Mutating a minibinder against a HAD family phosphatase

A phenylalanine, flanked by prolines, sits on a loop at the binding site of this target, a HAD family phosphatase from an Ignavibacteriota bacterium. Facing it is a 66-residue minibinder that makes contact through two helices. Every structure and binding effect described here is computed rather than measured.

Target sequence: MIKAIIFDMDGLLINSEPVWFKAKVNLMKSINLEWTHEDQTSTMGVPTKFWIDYIFNKVNGVLSKEEILHGVTDRMKNLYRNGEIELMPGALDALNIAKQKYKVGLATGSYKELMEIILEVNNWEKYFEVILSSDDLQRGKPFPDIYIEVMKRLNAEPKETVILEDSRDGIRSGVSSGANVIAVPSKEVEVPKEVLNSAAFVIDSLEDFPDILNKLNSK

Starting binder sequence: STPEERAFDVHWDLLLGLKARGERDAADRLWQSYQAIQATLDGIDDEAEKRRLVEEWAVENRARFG

Modelled complex:
Amino acid sequence: MIKAIIFDMDGLLINSEPVWFKAKVNLMKSINLEWTHEDQTSTMGVPTKFWIDYIFNKVNGVLSKEEILHGVTDRMKNLYRNGEIELMPGALDALNIAKQKYKVGLATGSYKELMEIILEVNNWEKYFEVILSSDDLQRGKPFPDIYIEVMKRLNAEPKETVILEDSRDGIRSGVSSGANVIAVPSKEVEVPKEVLNSAAFVIDSLEDFPDILNKLNSK
Amino acid sequence: STPEERAFDVHWDLLLGLKARGERDAADRLWQSYQAIQATLDGIDDEAEKRRLVEEWAVENRARFG
């Protein structure tokens, strides 16, 4: 039966997208440019390389790609340190349920320092036996590498593992790892139906996670 | 796209087909094949060589799992 649960962070445990938006607005404002809703919509839910390239083209040589990356991530750090972290519905209950009976991991596409700030501000380090970020690996989601490594460190088999994910590439990563994926799809960024159909379950909110976990364990 | 991304895309397309047909044992074998090609690519610096290996792998795995 299920012995391990691995959480994604951004868009699953925390509502991070508004903070990314604000960081990009603040960066653009610092060079007398705007970051519009259309800009945000065009780059929401995409890999880091894509939104860096998008901003790089928009600033027309004013900032390097490295300056864009650090400019956004430094602002993210400050926003998170100032407590701008909204939990997704059911996130805390899901963590509390998982901690009681299961080996628990965190696998985030976020940078390690951002992840660490979120964990510190929320006092969440206690929930996780294994914590990995994209900085710890050569390649990020949709590659399954991060989930394979978390399962390895938890000494958990894929068939005994539940992964909770919200995004197209996160779900593909989890499914490709061989684990049981519960998709909690983002309402703001469409996840293709074929990707949702690859998951073991699709639920509207982490508030439904306890019921699905009970179904998986009733067999 | 990189050779590693190409290998993932081929793996993903085949995996979706196997899952749709309920072929769990084949999905496990595909996963092992995918892990092996990614491990091979990790040891190679030459992008052209990686691309050739991925396409050979893709032909073989489409025949096996397609």
């Amino acid at each position: 039966m299920i012995k391990a649960i691995i959480f994604d962070m951004d868009g699953l445990l925390i509502n991070s997208e508004p903070v990314w938006f604000k960081a990009k607005v603040n960066l653009m404002k610092s060079i007398n440019l705007e970051w519009t809703h259309e800009d945000q919509t065009s780059t929401m839910g995409v890999p880091t390389k894509f939104w860096i390239d998008y901003i790089f083209n928009k600033v027309n040589g004013v900032l390097s790609k490295e300056e864009i990356l650090h400019g956004v991530t430094d602002r993210m750090k400050n926003l998170y340190r100032n407590g701008e972290i909204e939990l997704m519905p059911g996130a805390l209950d899901a963590l509390n349920i998982a901690k009681q009976k299961y080996k628990v991991g965190l696998a985030t596409g976020s940078y390690k320092e951002l992840m660490e700030i979120i964990l510190e501000v929320n006092n969440w380090e206690k929930y996780f036996e294994v914590i990995l970020s994209s900085d710890d690996l050569q390649r990020g989601k949709p590659f399954p590498d991060i989930y394979i490594e978390v399962m390895k460190r938890l000494n958990a088999e894929p068939k005994e593992t539940v992964i909770l994910e919200d995004s197209r590439d996160g779900i593909r990563s989890g499914v490709s790892s061989g684990a049981n994926v519960i998709a909690v799809p983002s309402k703001e960024v469409e996840v293709p139906k074929e990707v949702l159909n690859s998951a073991a379950f699709v639920i509207d909110s982490l508030e439904d996670f306890p019921d699905i976990l009970n179904k998986l364990n009733s067999k | 796209s990189t050779p590693e991304e190409r290998a993932f895309d081929v793996h993903w397309d085949l995996l979706l087909g196997l899952k749709a047909r309920g072929e769990r044992d084949a999905a496990d074998r595909l996963w092992q094949s995918y892990q092996a090609i990614q491990a091979t690519l990790d040891g190679i610096d030459d992008e052209a060589e990686k691309r050739r290996l991925v396409e050979e792998w893709a032909v073989e795995n489409r025949a096996r799992f397609g």

Each mutant is made from, and compared with, the working design, meaning the best so far. Mutations are always in the binder.

Mutant 1. Q: Would Arg24His change how well the binder holds the target? A: No, predicted binding is essentially the same. Neither arginine nor histidine makes steady contact with the target from this spot on helix 2, which probably explains the indifference. The working design keeps Arg24.

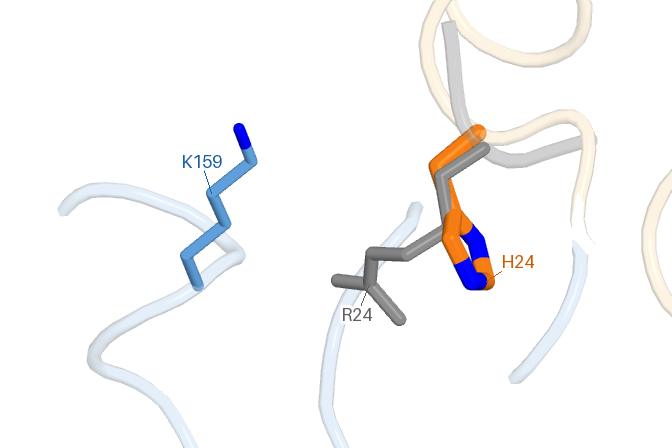
Arg24His near target Lys159, with the old side chain in gray, the new one in orange and the target's residues in blue. Each close-up shows one of several predicted models, with close polar atoms joined by dashes; only those that persist from model to model count as bonds in the text.

Mutant 2. Q: Should the pair Glu5Gln and Gln35Asn be avoided? A: Yes, predicted binding drops sharply. Glu5, on helix 1, rests against target Phe143, while Gln35, on helix 2, only grazes target Pro144 and Ile148. The mutant loses a negative charge and shortens an amide side chain, but it cannot be placed reliably on the target, and either change could be responsible. Both are discarded.

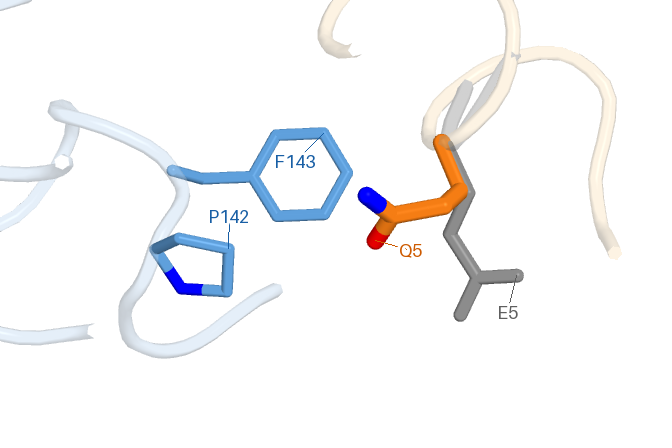
Glu5Gln beside target Pro142 and Phe143, with the mutant laid onto the earlier design's pose.

Mutant 3. Q: Does Asp28His compromise binding relative to the working design? A: No, it is a predicted improvement. Asp28, on helix 2, just brushes target Lys159, and histidine has no steady partner. Elsewhere, binder Leu15 eases away from target Val175. These contacts do not explain the gain. His28 joins the working design.

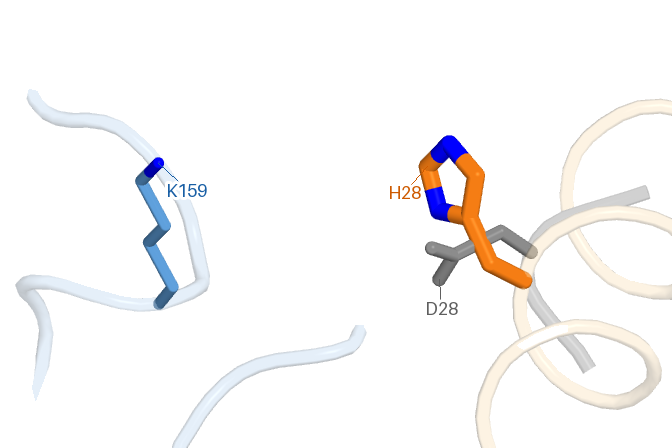
Asp28His, drawn with target Lys159.

Mutant 4. Q: Is Phe8Tyr with Tyr34Glu an improvement or a regression? A: A large regression in predicted binding. Phe8, on helix 1, nestles against target Pro142, Phe143, Pro144 and Arg172, and Tyr34, on helix 2, leans on Pro144. The mutant has no dependable pose. Adding a hydroxyl and a charge may suit this largely nonpolar patch poorly, though their effects cannot be separated. Neither is kept.

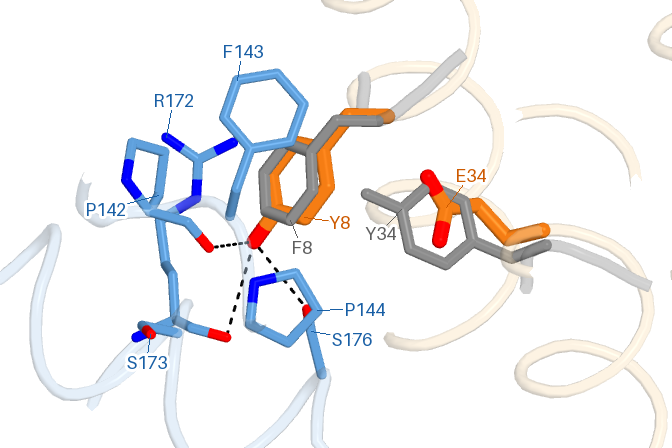
Phe8Tyr and Tyr34Glu around target Pro142, Phe143, Pro144 and Arg172.

Mutant 5. Q: Would Phe8Asn with Asp42Glu bind any differently from the working design? A: Yes, much more weakly, by prediction. Small, polar asparagine replaces the ring that lies against the target's Phe143 loop. On helix 2, glutamate keeps the charge of Asp42 but lengthens a side chain that forms a salt bridge with target Arg139. With no trustworthy pose, either could be at fault, and both are dropped.

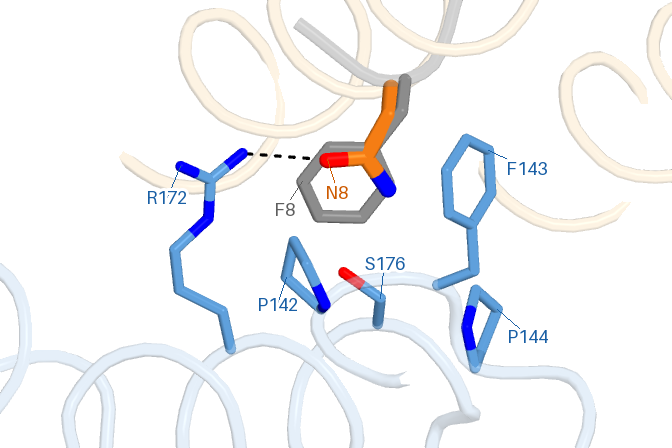
Phe8Asn facing target Pro142, Phe143, Pro144 and Arg172.

Mutant 6. Q: Should Trp12Leu be avoided? A: Yes, computed binding falls steeply. Trp12, on helix 1, spreads across target Arg172, Val175 and Ser198, whereas the leucine mutant finds no convincing fit. Leucine is also hydrophobic, so the position seems to need the broad, flat indole ring. Trp12 stays.

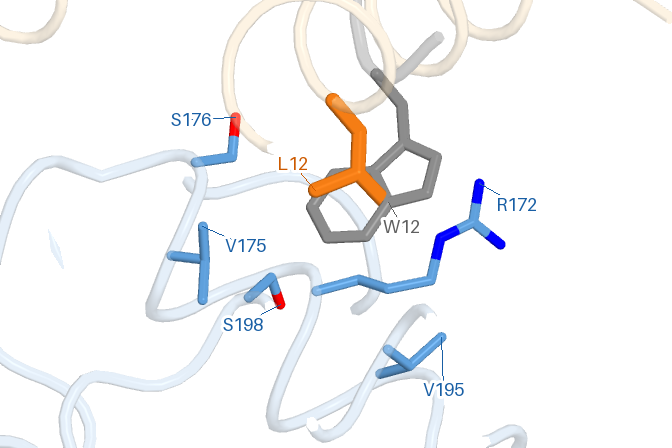
Trp12Leu opposite target Arg172, Val175 and Ser198.

Mutant 7. Q: Do Glu5Lys and Leu15Gln together compromise binding? A: Yes, severely, according to the prediction. One reverses the charge beside target Phe143. The other puts a polar group on helix 1 where leucine lightly touches target Val175 and Ser176. The mutant's placement is uncertain, and neither mutation can be singled out. Both are left behind.

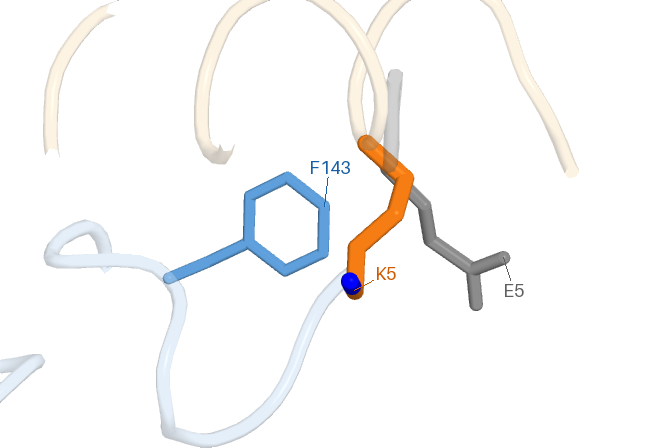
Glu5Lys next to target Phe143.

Mutant 8. Q: In terms of binding, is Glu5Phe a step forward or back? A: A long step back, as modelled. Phenylalanine keeps glutamate's contact with target Phe143 and also reaches Pro142, so the contacts alone do not account for the loss. Glutamate's charge may be helping, perhaps by stabilizing the start of helix 1, where acidic residues are generally favorable. Glu5 remains.

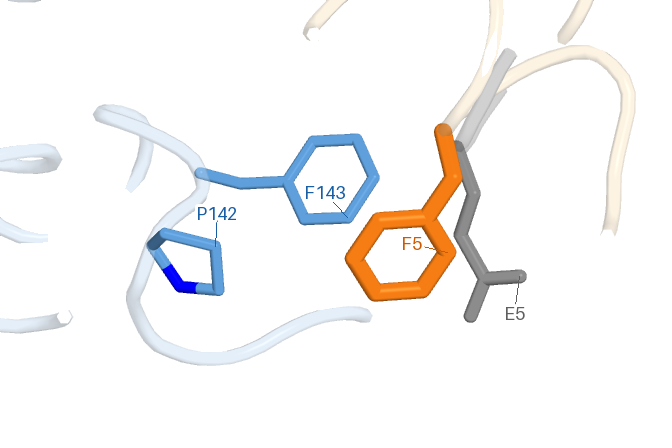
Glu5Phe with target Pro142 and Phe143.

Mutant 9. Q: Would Phe8His with Lys19Arg make any difference to binding? A: Yes, it is expected to be far weaker. Histidine offers the target's Phe143 loop a smaller, more polar ring. Arginine keeps the charge but enlarges the tip of Lys19, which lies on helix 1 against target Val175 and Ser198. No reliable pose emerges. Every Phe8 replacement so far fares badly, though always alongside another mutation. The working design is unchanged.

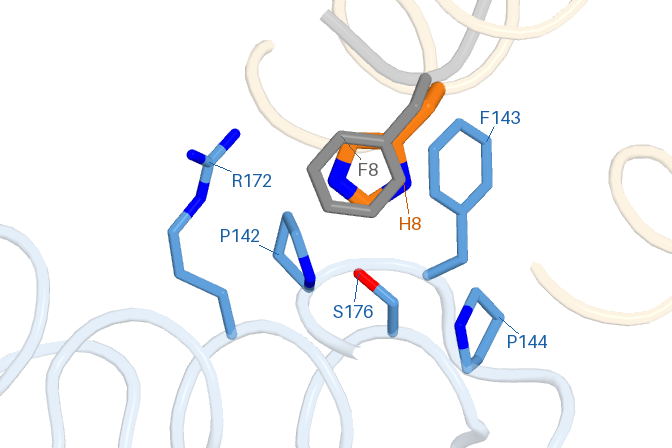
Phe8His among target Pro142, Phe143, Pro144 and Arg172.

Mutant 10. Q: Should Trp12Tyr be avoided? A: Yes, predicted binding declines. Tyrosine still lies against target Arg172 and forms a hydrogen bond with Ser198, but it gives up tryptophan's contact with Val175. Binder Asp42 also loses its salt bridge to target Arg139. Tyrosine costs less than leucine did, suggesting that an aromatic ring helps and a larger one helps more. Trp12 is retained.

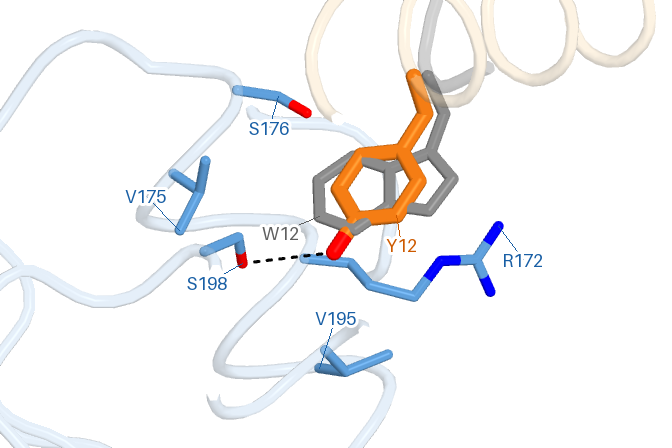
Trp12Tyr with target Arg172, Val175 and Ser198.

Mutant 11. Q: Does Glu5Met compromise binding? A: Yes, the modelled interaction is weaker. Like phenylalanine, methionine adds target Pro142 to the existing Phe143 contact without any net benefit. All the replacements tried here remove the negative charge, which supports, without proving, the idea that it matters more than extra nonpolar surface. Methionine is not adopted.

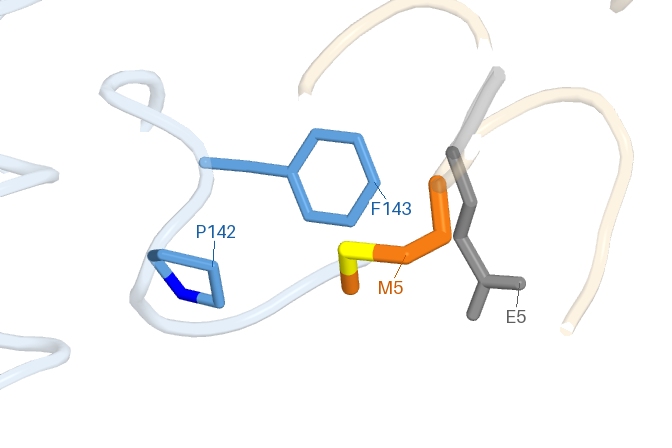
Glu5Met alongside target Pro142 and Phe143.

Mutant 12. Q: Is Leu15Phe with Leu16Phe an improvement or a regression? A: A major regression in computed binding. On helix 1, Leu15 skims target Val175 and Ser176, and Leu16 rests on target Glu194. Neighboring rings may be too bulky here, but the mutant has no credible pose in which to check this. Both leucines stay for the next mutant.

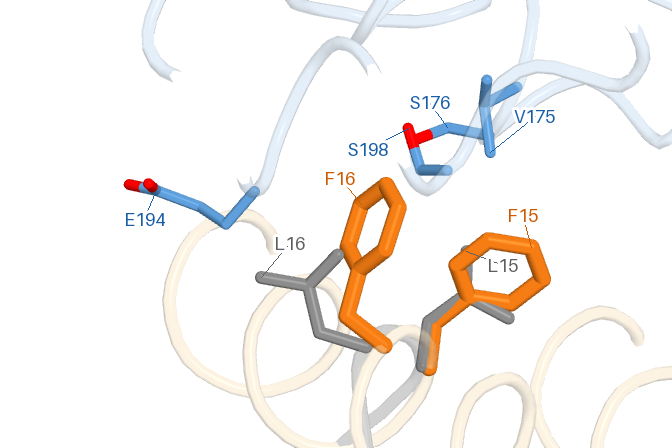
Leu15Phe and Leu16Phe near target Val175, Ser176, Glu194 and Ser198, with the mutant laid onto the earlier design's pose.

Mutant 13. Q: Would Lys19Ala bind any differently? A: Yes, it is predicted to bind more weakly. Lysine's long chain lies along target Val175 and Ser198, and alanine appears too short to reach them. Elsewhere, binder Trp31 picks up target Pro158, while binder Asp42 loses its salt bridge to target Arg139, hinting that the whole binder shifts. Lys19 is kept.

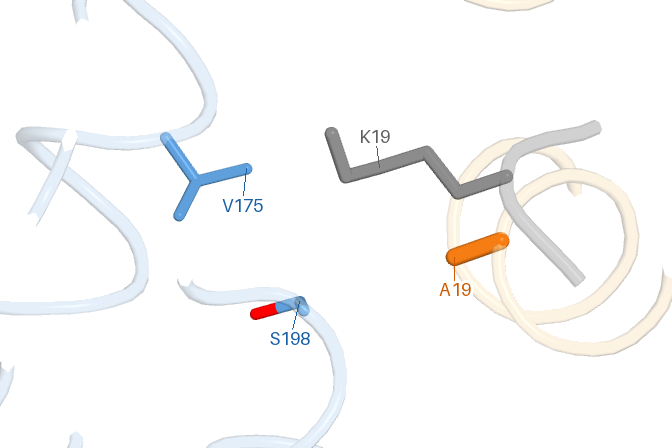
Lys19Ala across from target Val175 and Ser198.

Mutant 14. Q: Should the pair Tyr34Phe and Gln38Leu be avoided? A: No, it boosts predicted binding. On helix 2, Phe34 keeps tyrosine's contact with target Pro144 without the hydroxyl. Leu38 trades glutamine's hydrogen bond to target Arg139 for packing against Arg139 and Phe143, while binder Phe8 loses contact with Pro144. A less polar face plausibly suits the target's rings and the hydrocarbon stem of its arginine, although neither mutation is tested alone. Both enter the working design.

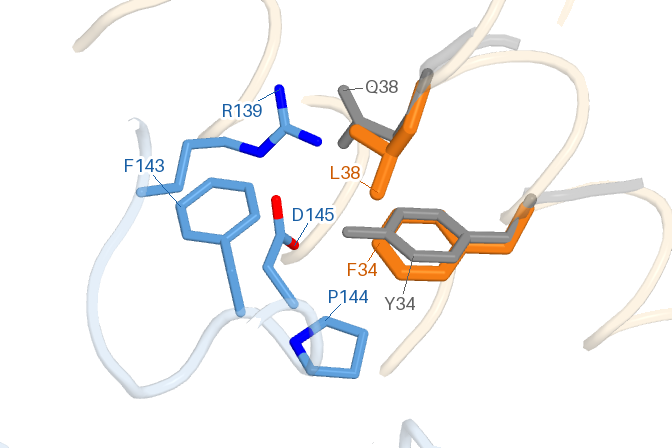
Tyr34Phe and Gln38Leu with target Arg139, Phe143 and Pro144.

Mutant 15. Q: Do Leu16Val and Trp31Arg together compromise binding? A: No, they bring a large predicted improvement. The smaller Val16 still touches target Glu194. On helix 2, Trp31 lies against target Ser177 and hydrogen-bonds to the backbone of Ser176 and Ser177; Arg31 instead bonds to the backbone of Val175 and rests on Gly178. Binder Trp12 gains a hydrogen bond to Glu194, and binder His11 leaves Ser176. Arginine may suit the end of this target helix, where backbone carbonyls tend to be exposed, and valine may let Trp12 settle differently, but the credit cannot be divided. Both are carried forward.

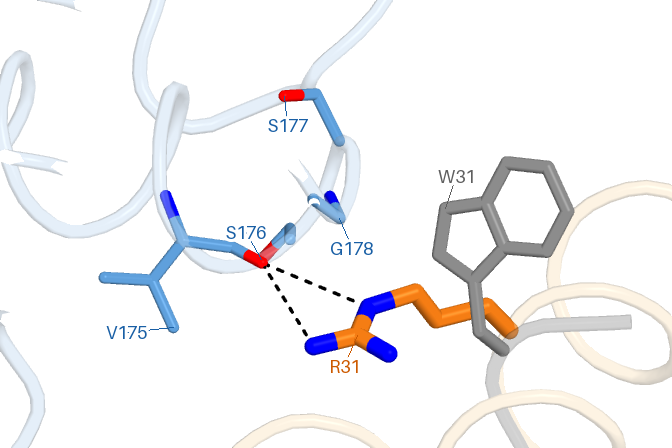
Trp31Arg beside target Val175, Ser176, Ser177 and Gly178.

The best design overall is mutant 15, which carries Leu16Val, Asp28His, Trp31Arg, Tyr34Phe and Gln38Leu. It is predicted to bind far better than the starting design, with a confidently modelled interface.

Final binder sequence: STPEERAFDVHWDLLVGLKARGERDAAHRLRQSFQAILATLDGIDDEAEKRRLVEEWAVENRARFG

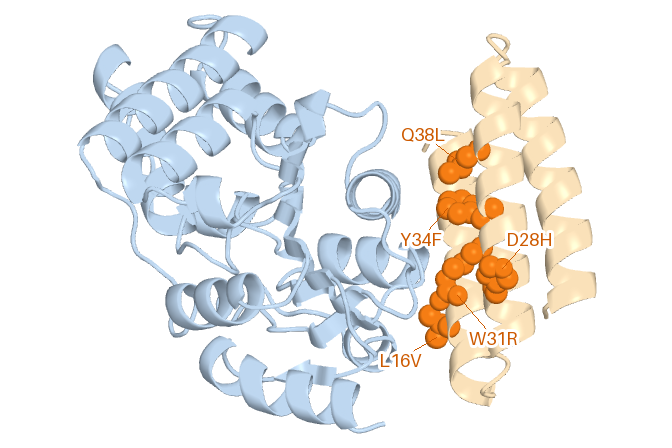
The whole final complex, with the target in pale blue, the binder in pale orange and the side chains that differ from the start as orange spheres.

What does this target want from a binder? Around target Phe143 and its neighboring prolines, the predictions favor nonpolar side chains at binder Phe8, Phe34 and Leu38, with Glu4 and Glu5 alongside and Asp42 pairing with target Arg139. Around target Val175, they favor a large indole at Trp12, a long chain at Lys19, modest aliphatic residues at Leu15 and Val16, and Arg31 donating a hydrogen bond to the backbone. His28 is also preferred, for no evident reason.

The clearest things to avoid, by prediction, are shrinking Trp12, trimming Lys19 to alanine and making Glu5 hydrophobic. Polar replacements for Phe8, an acid at position 34 and rings at positions 15 and 16 also look unfavorable, though that evidence comes only from paired mutations.